# Antibody Fv substitutions against a peptidase M48 domain-containing protein

The target is a peptidase M48 domain-containing protein from Candidatus Methanodesulfokores washburnensis, possibly a single domain of it.

Target sequence: MIRPGKVFLSILQEEFTEELLKGLAHEFHHAGALYWLNRNQKLKALKSSDEHARMLAEIFTYFVTEGLANWYFSLSRLKLLPDVENRMERIKRLEEEMPQLIKTTEQLLEWICEHHEPIEDIRALFNSLSMDTSGYGIPAGHFLSGRMVGIMDNSNVSREEIIELVKHPFNFFDLYNKVAPENIKLNAALLEKIRSKIEEWTE

Starting Fv, with heavy and light chains each numbered sequentially: VH: QVQLVQSGAEVKKPGASVKVSCKASGYNFLPYLIHWVRQAPGQGLEWMGWILPRLNSTNFAQIFQGRVTLTRDTSISTAYMDLNRLKSDDTAVYYCAREDPKETPGGYAGMSVWGAGTTVTVSS VL: DIQMTQSPSSLSASVGDRVTITCQASQDISNKLNWYQQQPGKAPKLLIYDATSLHTGVPSRFSGSGSGTDFTFTISSLQPEDIGTYYCQQFYSPWTFGGGTKLEIK

Computed backbone of the complex, before any changes:
């Protein structure tokens, strides 16, 4: 386990257990995901383009890194933190709010692609997902991204496909939509628009 | 220009409730926190809570939980603060304020835009 | 909630003086602290965010420093228009103002 990215991919070839996933979530947090994301050529191209393209790169980086970390890592951290009862109540409310969190994500992506809103408003909308609104260290976006990975992991999507999101971050929402319940899917036409914009900005 | 326009002064008796409005203009109302801050005569600033209009989410100072309700009407870009079971020590100027976002995700850069305040007087 | 202890509660200084105000948090709040000025009869005005960053349009004579639990606000050369009450405010969890420092000009 000398290279986090190689450990990450090697484990995909073996059958995961719940205990193995809990033990490895700590090792995959930030360091493992960031190793591959920092080397992604399309992310680099977006980051060096205009401010909207850079924001799109930040959003995909956020969903991949926080999604993997909060699904795999937070399970063990929740048991160790004080005030567990209030944290579980917060999580229960966030699960009930999933459709609204999806709509907010769609609005964020829509504003980036359509250039109708000032960048300041787009940044404010992204911050509304990434800020802790409860005081329990559970920003709505951390919950959302983690639950999306959890839905994928509890489905027939392979573990290899999920882990390979660190190599293919722009597949995140398409992979999620493949298995998500209808009321919390993202709009398919919007995802196609996103793919077209990525192609435009990375040529 | 970004501005917050508050409703006019209120005079109330103990035990009543009050609703103060804060109308936003010059920016997109949805993604910005709106704070409510009060100031009793001769006293300091006291944070009451915030609302995030896009998600209709709220957070409150512990002392106000159960007495304050924050709402909004997104069709008219207006936030509301309701305070119930009023006491004489609730006499104060009530401000709304908009929080600025940081350039980086997960951050805020202070309350840069303030309303002019709404005086609420609670007396018998 | 996090308590913010601000010192002094009042001070009087002359134009041109260096003015220093301190704020102490009851726990580590990293750099999540802002400074506001309130002139008599007016709404508060943001001066400094994140302990050290000047808000747009704020004169460079205003500065902030510190992190963790101890924070300092400085006016390098006091001007007549700087009268008012100054507040620190933490936003680590949730939001709390200090008690304020009333600044008078001799």
């Amino acid at each position: 386990m000398i290279r986090p990215g190689k450990v990450f991919l090697s484990i995909l070839q073996e059958e995961f257990t719940e205990e193995l996933l809990k033990g490895l979530a700590h090792e995959f947090h930030h360091a493992g995901a960031l190793y591959w994301l920092n080397r992604n050529q399309k992310l680099k191209a977006l980051k060096s383009s205009d401010e909207h393209a850079r924001m799109l790169a930040e959003i995909f980086t956020y969903f991949v890194t926080e999604g993997l970390a909060n699904w795999y890592f937070s399970l063990s951290r929740l048991k160790l933190l004080p005030d567990v009862e209030n944290r579980m109540e917060r999580i229960k409310r966030l699960e009930e709010e999933m459709p609204q969190l999806i709509k907010t994500t769609e609005q964020l992506l829509e504003w980036i692609c359509e250039h109708h809103e000032p960048i300041e408003d787009i940044r404010a909308l992204f911050n509304s997902l990434s800020m802790d609104t409860s005081g329990y260290g559970i920003p709505a976006g951390h919950f959302l991204s983690g639950r999306m990975v959890g839905i994928m992991d509890n489905s027939n999507v392979s573990r290899e496909e999920i882990i390979e999101l660190v190599k293919h971050p722009f597949n995140f929402f398409d992979l999620y939509n493949k298995v998500a319940p209808e009321n919390i899917k993202l709009n398919a036409a919007l995802l196609e628009k996103i793919r077209s914009k990525i192609e435009e900005w990375t040529e | 220009q970004v501005q917050l326009v508050q409703s006019g002064a209120e005079v109330k008796k103990p035990g009543a409730s009050v609703k103060v409005s804060c109308k936003a203009s010059g920016y997109n109302f949805l993604p910005y926190l709106i704070h409510w801050v009060r100031q009793a005569p001769g006293q300091g600033l006291e944070w009451m809570g915030w609302i995030l209009p896009r998600l209709n989410s709220t957070n409150f100072a512990q002392i106000f939980q159960g007495r304050v309700t924050l709402t909004r009407d997104t069709s008219i870009s207006t936030a509301y603060m309701d305070l119930n079971r009023l006491k004489s020590d609730d006499t104060a100027v009530y401000y709304c304020a908009r929080e600025d976002p940081k350039e980086t995700p997960g951050g805020y850069a202070g309350m840069s835009v303030w309303g002019a305040g709404t005086t609420v007087t609670v007396s018998s | 909630d996090i308590q913010m202890t601000q010192s002094p509660s009042s001070l009087s200084a002359s134009v041109g003086d260096r003015v220093t105000i301190t704020c102490q948090a009851s726990q580590d709040i990293s750099n999540k602290l802002n400074w506001y000025q309130q002139q008599p009869g007016k709404a508060p005005k943001l001066l400094i965010y994140d302990a050290t960053s000047l808000h747009t349009g704020v004169p460079s004579r205003f500065s902030g420093s510190g992190s963790g639990t101890d924070f300092t606000f400085t006016i390098s050369s006091l001007q007549p228009e700087d009268i008012g009450t100054y507040y620190c405010q933490q936003f680590y969890s949730p939001w709390t103002f200090g008690g304020g420092t009333k600044l008078e000009i001799k």

Every structure and effect described here is predicted, and none comes from a binding measurement.

Candidate 1. Heavy P31V, Y32L and P101F together make predicted affinity fall sharply. In the parent sequence, heavy P31 in CDR-H1 rests against target W111, A124 and L125, heavy Y32 hydrogen-bonds to target D121 and the E120 backbone, and heavy P101 in CDR-H3 touches target A124. The candidate cannot be placed reliably on the target. Leucine lacks the tyrosine hydroxyl, and replacing the prolines may loosen both loops, but these effects cannot be separated. The parent sequence stays.

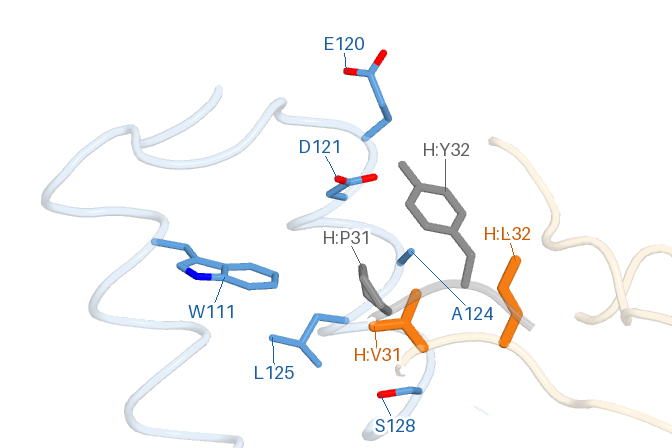
Heavy P31V and Y32L near target W111, D121, A124 and L125, with old side chains in gray, new ones in orange and target residues in blue. The close-ups each come from a single predicted structure, whose polar contacts are dashed; the description keeps to bonds found in a majority of the models.

Candidate 2. With heavy L33Y, R54Y and T104D, predicted affinity rises substantially. In CDR-H2, heavy R54 hydrogen-bonds to target Q107 and, through backbone, to Q100. Tyrosine gives up those bonds, keeps contact with target T104 and Q107, and reaches L125, so a flat ring may suit this helical surface better than a flexible cation. Heavy Y33 meets target T133, where leucine has no lasting contact, while heavy D104 only grazes target R123. The gain belongs to the set, and all three substitutions enter the parent sequence.

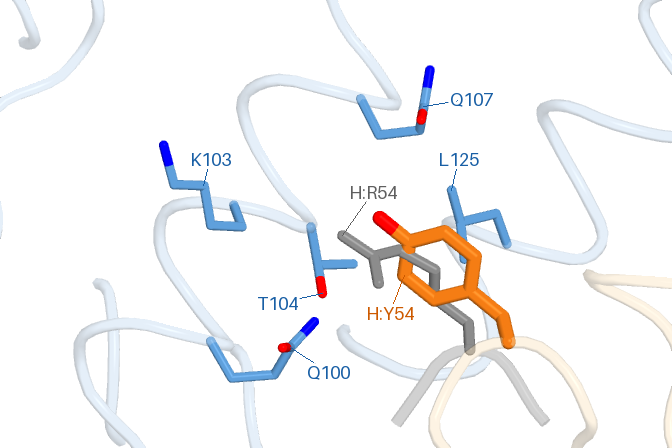
Heavy R54Y beside target Q100, K103, T104, Q107 and L125.

Candidate 3. Heavy Y33T, Y54Q and Y108W are combined, and predicted affinity falls. Heavy T33 keeps only a glancing contact with target T133. Heavy Q54 trades the ring for hydrogen bonds to target T104 and Q107. In CDR-H3, heavy W108 retains target N127 but exchanges M131 for A124 and T133. The new hydrogen bonds evidently do not offset what is lost, though no single substitution can be blamed. None is kept.

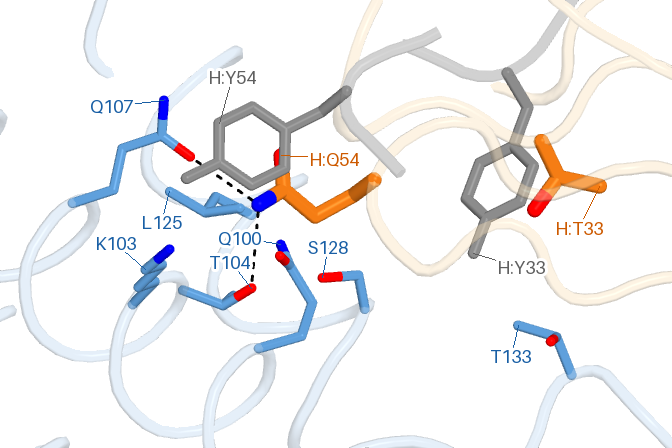
Heavy Y54Q and Y33T with target T104, Q107, L125, S128 and T133.

Candidate 4. Light S93L brings a steep fall in predicted affinity. This CDR-L3 serine sits at the edge of target G135, and leucine merely brushes target S134, G135 and Y136. Such faint contacts do not explain the size of the loss. One possibility is that a small polar side chain fits better beside the exposed backbone of this target loop. Serine stays.

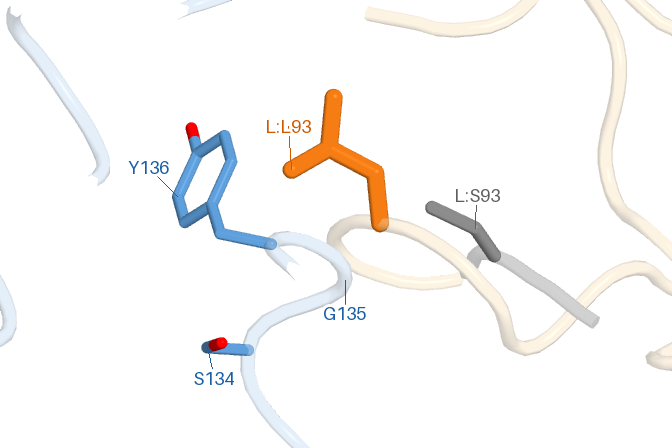
Light S93L next to target S134, G135 and Y136.

Candidate 5. For light P94L, predicted affinity rises. The CDR-L3 proline has no persistent contact with the target, whereas leucine lies against target G135, and heavy Y33 also picks up target S128. Glycine leaves its backbone accessible, and the longer nonpolar side chain plausibly covers surface that proline cannot reach. Light L94 joins the parent sequence.

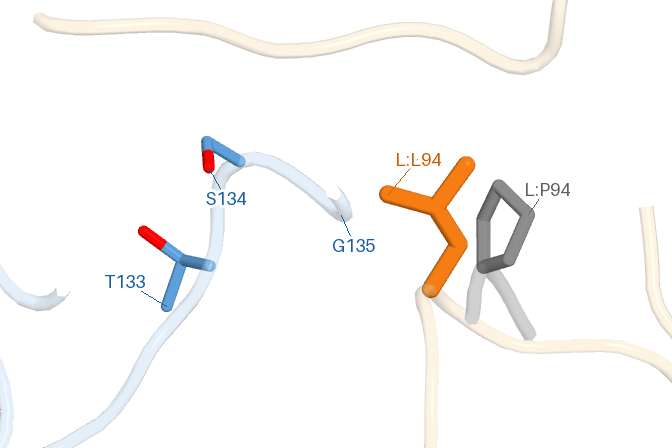
Light P94L alongside target T133, S134 and G135.

Candidate 6. Heavy A109I causes predicted affinity to fall a long way. Neither residue holds a contact with the target from this CDR-H3 position, so the interface offers no direct explanation. A bulkier, branched side chain may disturb the loop or its fit within the Fv. Alanine is retained.

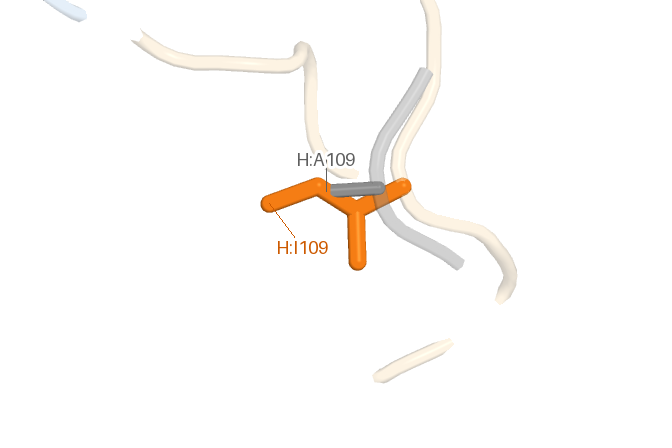
Heavy A109I, with no target residue near enough to be drawn.

Candidate 7. When heavy Y32E, Y33G and G106A are introduced, predicted affinity falls heavily. In the parent sequence, heavy Y32 hydrogen-bonds to target D121 and leans on A124, heavy Y33 covers target S128 and T133, and heavy G106 skims the surface around target N127. No dependable binding arrangement emerges for the candidate. Glutamate would put negative charge beside target D121, glycine removes a side chain outright, and alanine may restrict CDR-H3. Any of these could contribute, and all are dropped.

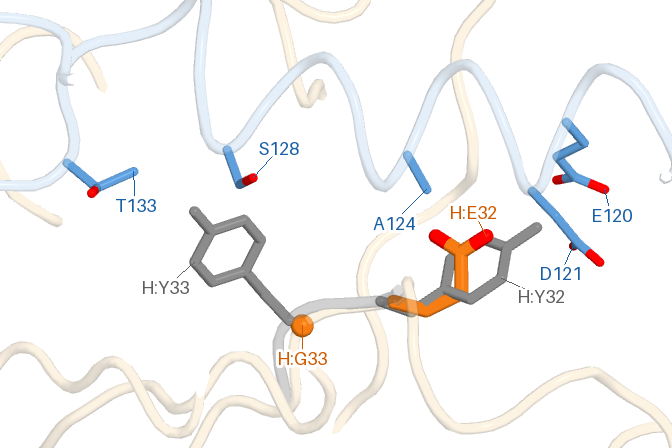
Heavy Y32E and Y33G, overlaid on the pose of the parent sequence, with target E120, D121, A124, S128 and T133.

Candidate 8. Light W95I produces a large fall in predicted affinity. The CDR-L3 tryptophan contacts target T133, and with isoleucine the position of the Fv on the target becomes uncertain. This part of CDR-L3 commonly meets the heavy chain, so the broad ring may support the binding surface as well as touch the target. The parent sequence keeps tryptophan.

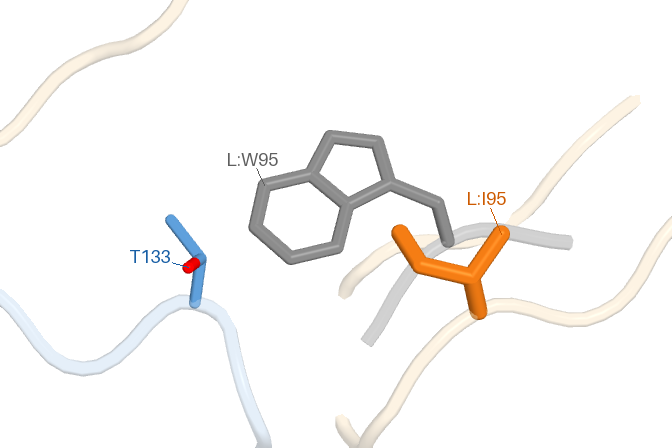
Light W95I near target T133.

Candidate 9. Heavy P31L, Y32F and L52I go in together, and predicted affinity again falls sharply. Heavy P31 in the parent sequence nestles among target W111, D121, A124 and L125, heavy Y32 bonds to D121, and heavy L52 in CDR-H2 hardly reaches target S128. The modelled complex is too uncertain to show new contacts. Phenylalanine keeps the ring but cannot make a side-chain hydrogen bond, and leucine may crowd the site that proline fills. Neither explanation is isolated, and the candidate is set aside.

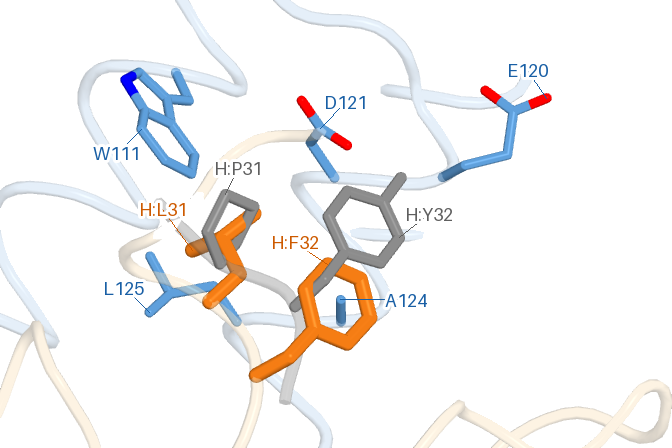
Heavy P31L and Y32F facing target W111, E120, D121, A124 and L125.

Candidate 10. Heavy E103P leaves predicted affinity essentially unchanged. The CDR-H3 glutamate forms a salt bridge with target R123, while the proline variant makes a backbone hydrogen bond to that residue instead. Heavy Y108 also loses contact with target T133. The salt bridge therefore appears replaceable, perhaps because the backbone bond and a stiffer loop compensate. With no gain, glutamate stays.

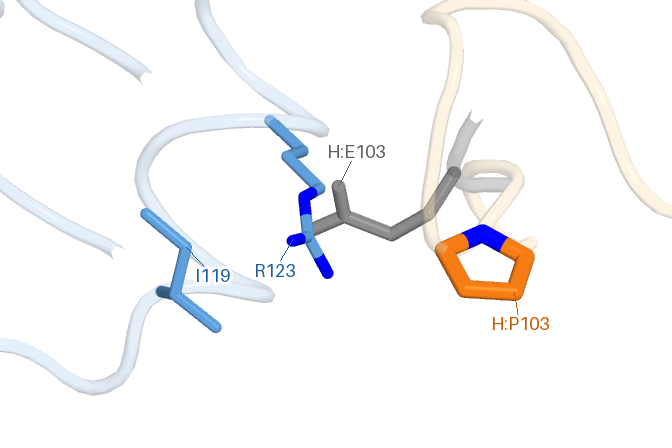
Heavy E103P with target I119 and R123.

Candidate 11. After heavy Y54F, predicted affinity holds about level. Phenylalanine keeps the tyrosine's contacts with target T104, Q107 and L125 and adds K103. This suggests that the ring does the work here and the hydroxyl contributes little. The parent sequence continues with tyrosine.

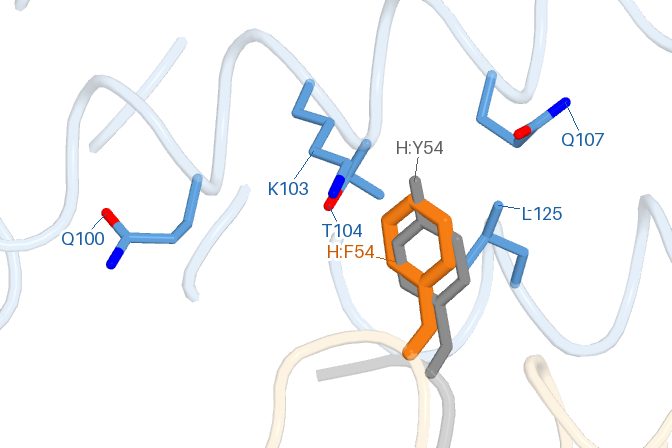
Heavy Y54F against target K103, T104, Q107 and L125.

Candidate 12. Heavy Y54Q, P101A and K102Y give a pronounced fall in predicted affinity. Glutamine again hydrogen-bonds to target T104 and Q107, with a backbone bond to Q100 as well. Heavy A101 loses the proline's contacts with target E120, R123 and A124. Heavy Y102 reaches target N127, where lysine only skirts R123. The Fv shifts on the target, and heavy Y32 loses its bond to the target D121 backbone. Removing the proline may unseat CDR-H3, although the other substitutions could share responsibility. None carries forward.

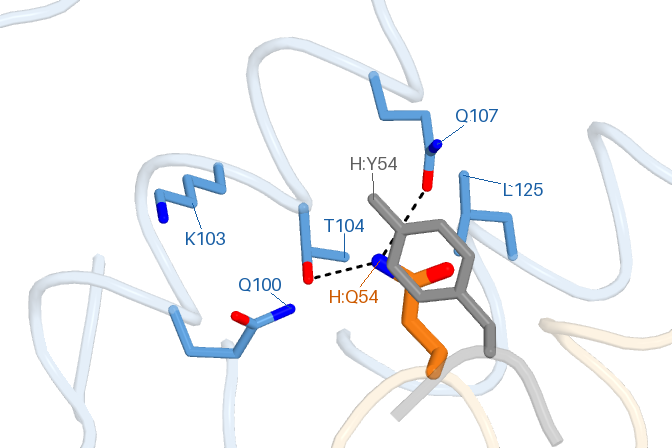
Heavy Y54Q among target Q100, K103, T104, Q107 and L125.

Candidate 13. Heavy Y33L restores the starting residue, and predicted affinity rises. The tyrosine's contacts with target S128 and T133 disappear, leucine makes no lasting ones, and heavy L55 loses touch with target Q100. The contacts do not account for the gain, though leucine may sit more easily among the surrounding Fv loops. The result suggests that the improvement in candidate 2 comes from heavy R54Y, T104D or both. Heavy L33 returns to the parent sequence.

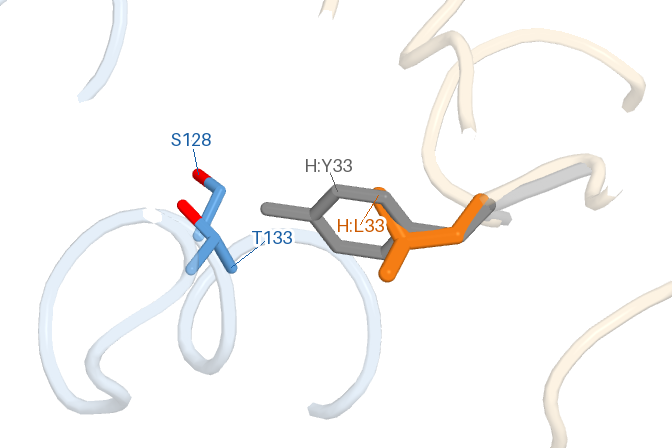
Heavy Y33L near target S128 and T133.

Candidate 14. With heavy G107L, predicted affinity falls steeply. This CDR-H3 glycine makes a backbone hydrogen bond to target N127, and the leucine variant finds no reliable placement. Such a close approach probably needs the small size or backbone freedom of glycine, which is kept.

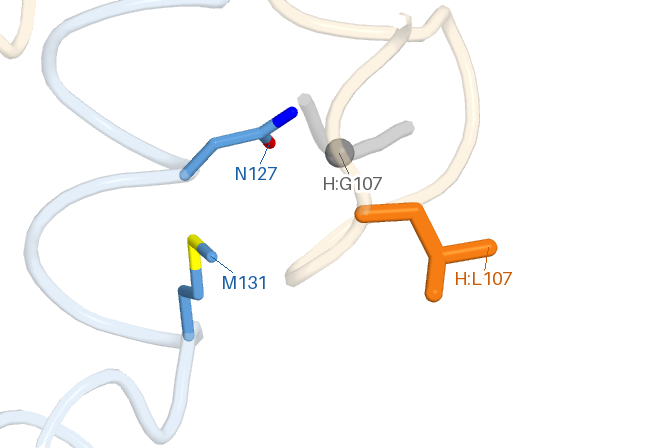
Heavy G107L beside target N127 and M131.

Candidate 15. Heavy Y108W, this time alone, makes predicted affinity fall by a wide margin. Tyrosine spans target N127, M131 and T133, whereas tryptophan settles against S128. The salt bridge from heavy E103 to target R123 disappears, as do the contacts of light S93 and L94 with target G135. The larger ring seems to seat differently and disturb both chains. Tryptophan also takes up altered contacts in candidate 3, where the loss is milder. Tyrosine stays.

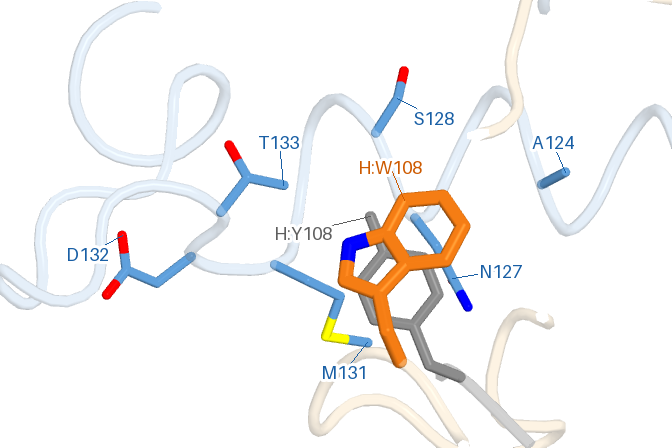
Heavy Y108W with target N127, S128, M131 and T133.

The best design is candidate 13, which differs from the start by heavy R54Y, heavy T104D and light P94L. Its predicted affinity is far higher than that of the starting Fv, and its interface is modelled with confidence.

Final sequence: VH: QVQLVQSGAEVKKPGASVKVSCKASGYNFLPYLIHWVRQAPGQGLEWMGWILPYLNSTNFAQIFQGRVTLTRDTSISTAYMDLNRLKSDDTAVYYCAREDPKEDPGGYAGMSVWGAGTTVTVSS VL: DIQMTQSPSSLSASVGDRVTITCQASQDISNKLNWYQQQPGKAPKLLIYDATSLHTGVPSRFSGSGSGTDFTFTISSLQPEDIGTYYCQQFYSLWTFGGGTKLEIK

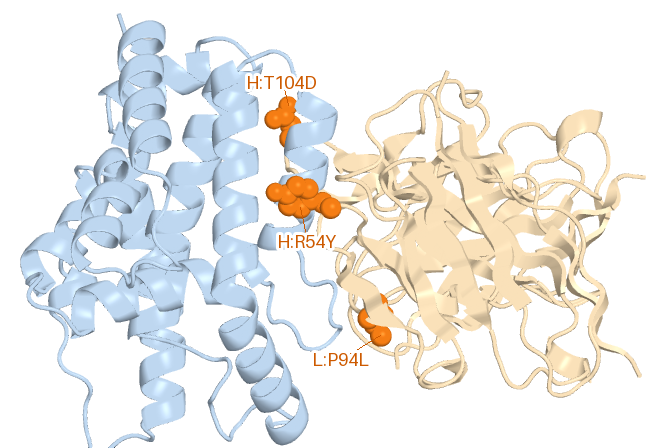
The whole final complex, with the target in pale blue, the Fv in pale orange and side chains that differ from the start as orange spheres.

On the target's helices, the predictions favor compact prolines and aromatic rings. Heavy P31 fits against target W111, A124 and L125, heavy P101 meets target E120, R123 and A124, and heavy Y32 offers target D121 a hydrogen-bonding partner. These three positions are varied only in combinations, so their individual importance is inferred. At heavy 54, either tyrosine or phenylalanine suits the surface formed by target T104, Q107 and L125. The charge at heavy 103 appears optional.

From target N127 through the loop to G135, the predictions favor glycine at heavy 107, tyrosine at heavy 108, serine at light 93 for its hydrogen bond to the G135 backbone, leucine at light 94 and tryptophan at light 95. Heavy W50 and N59 add hydrogen bonds to this loop's backbone but are untested. Leucine is preferred to tyrosine at heavy 33, despite touching the target less. The predictions argue against extra bulk at heavy 107, 108 and 109 or light 93, against losing the ring at light 95, and against assuming that more contacts or hydrogen bonds mean a better design.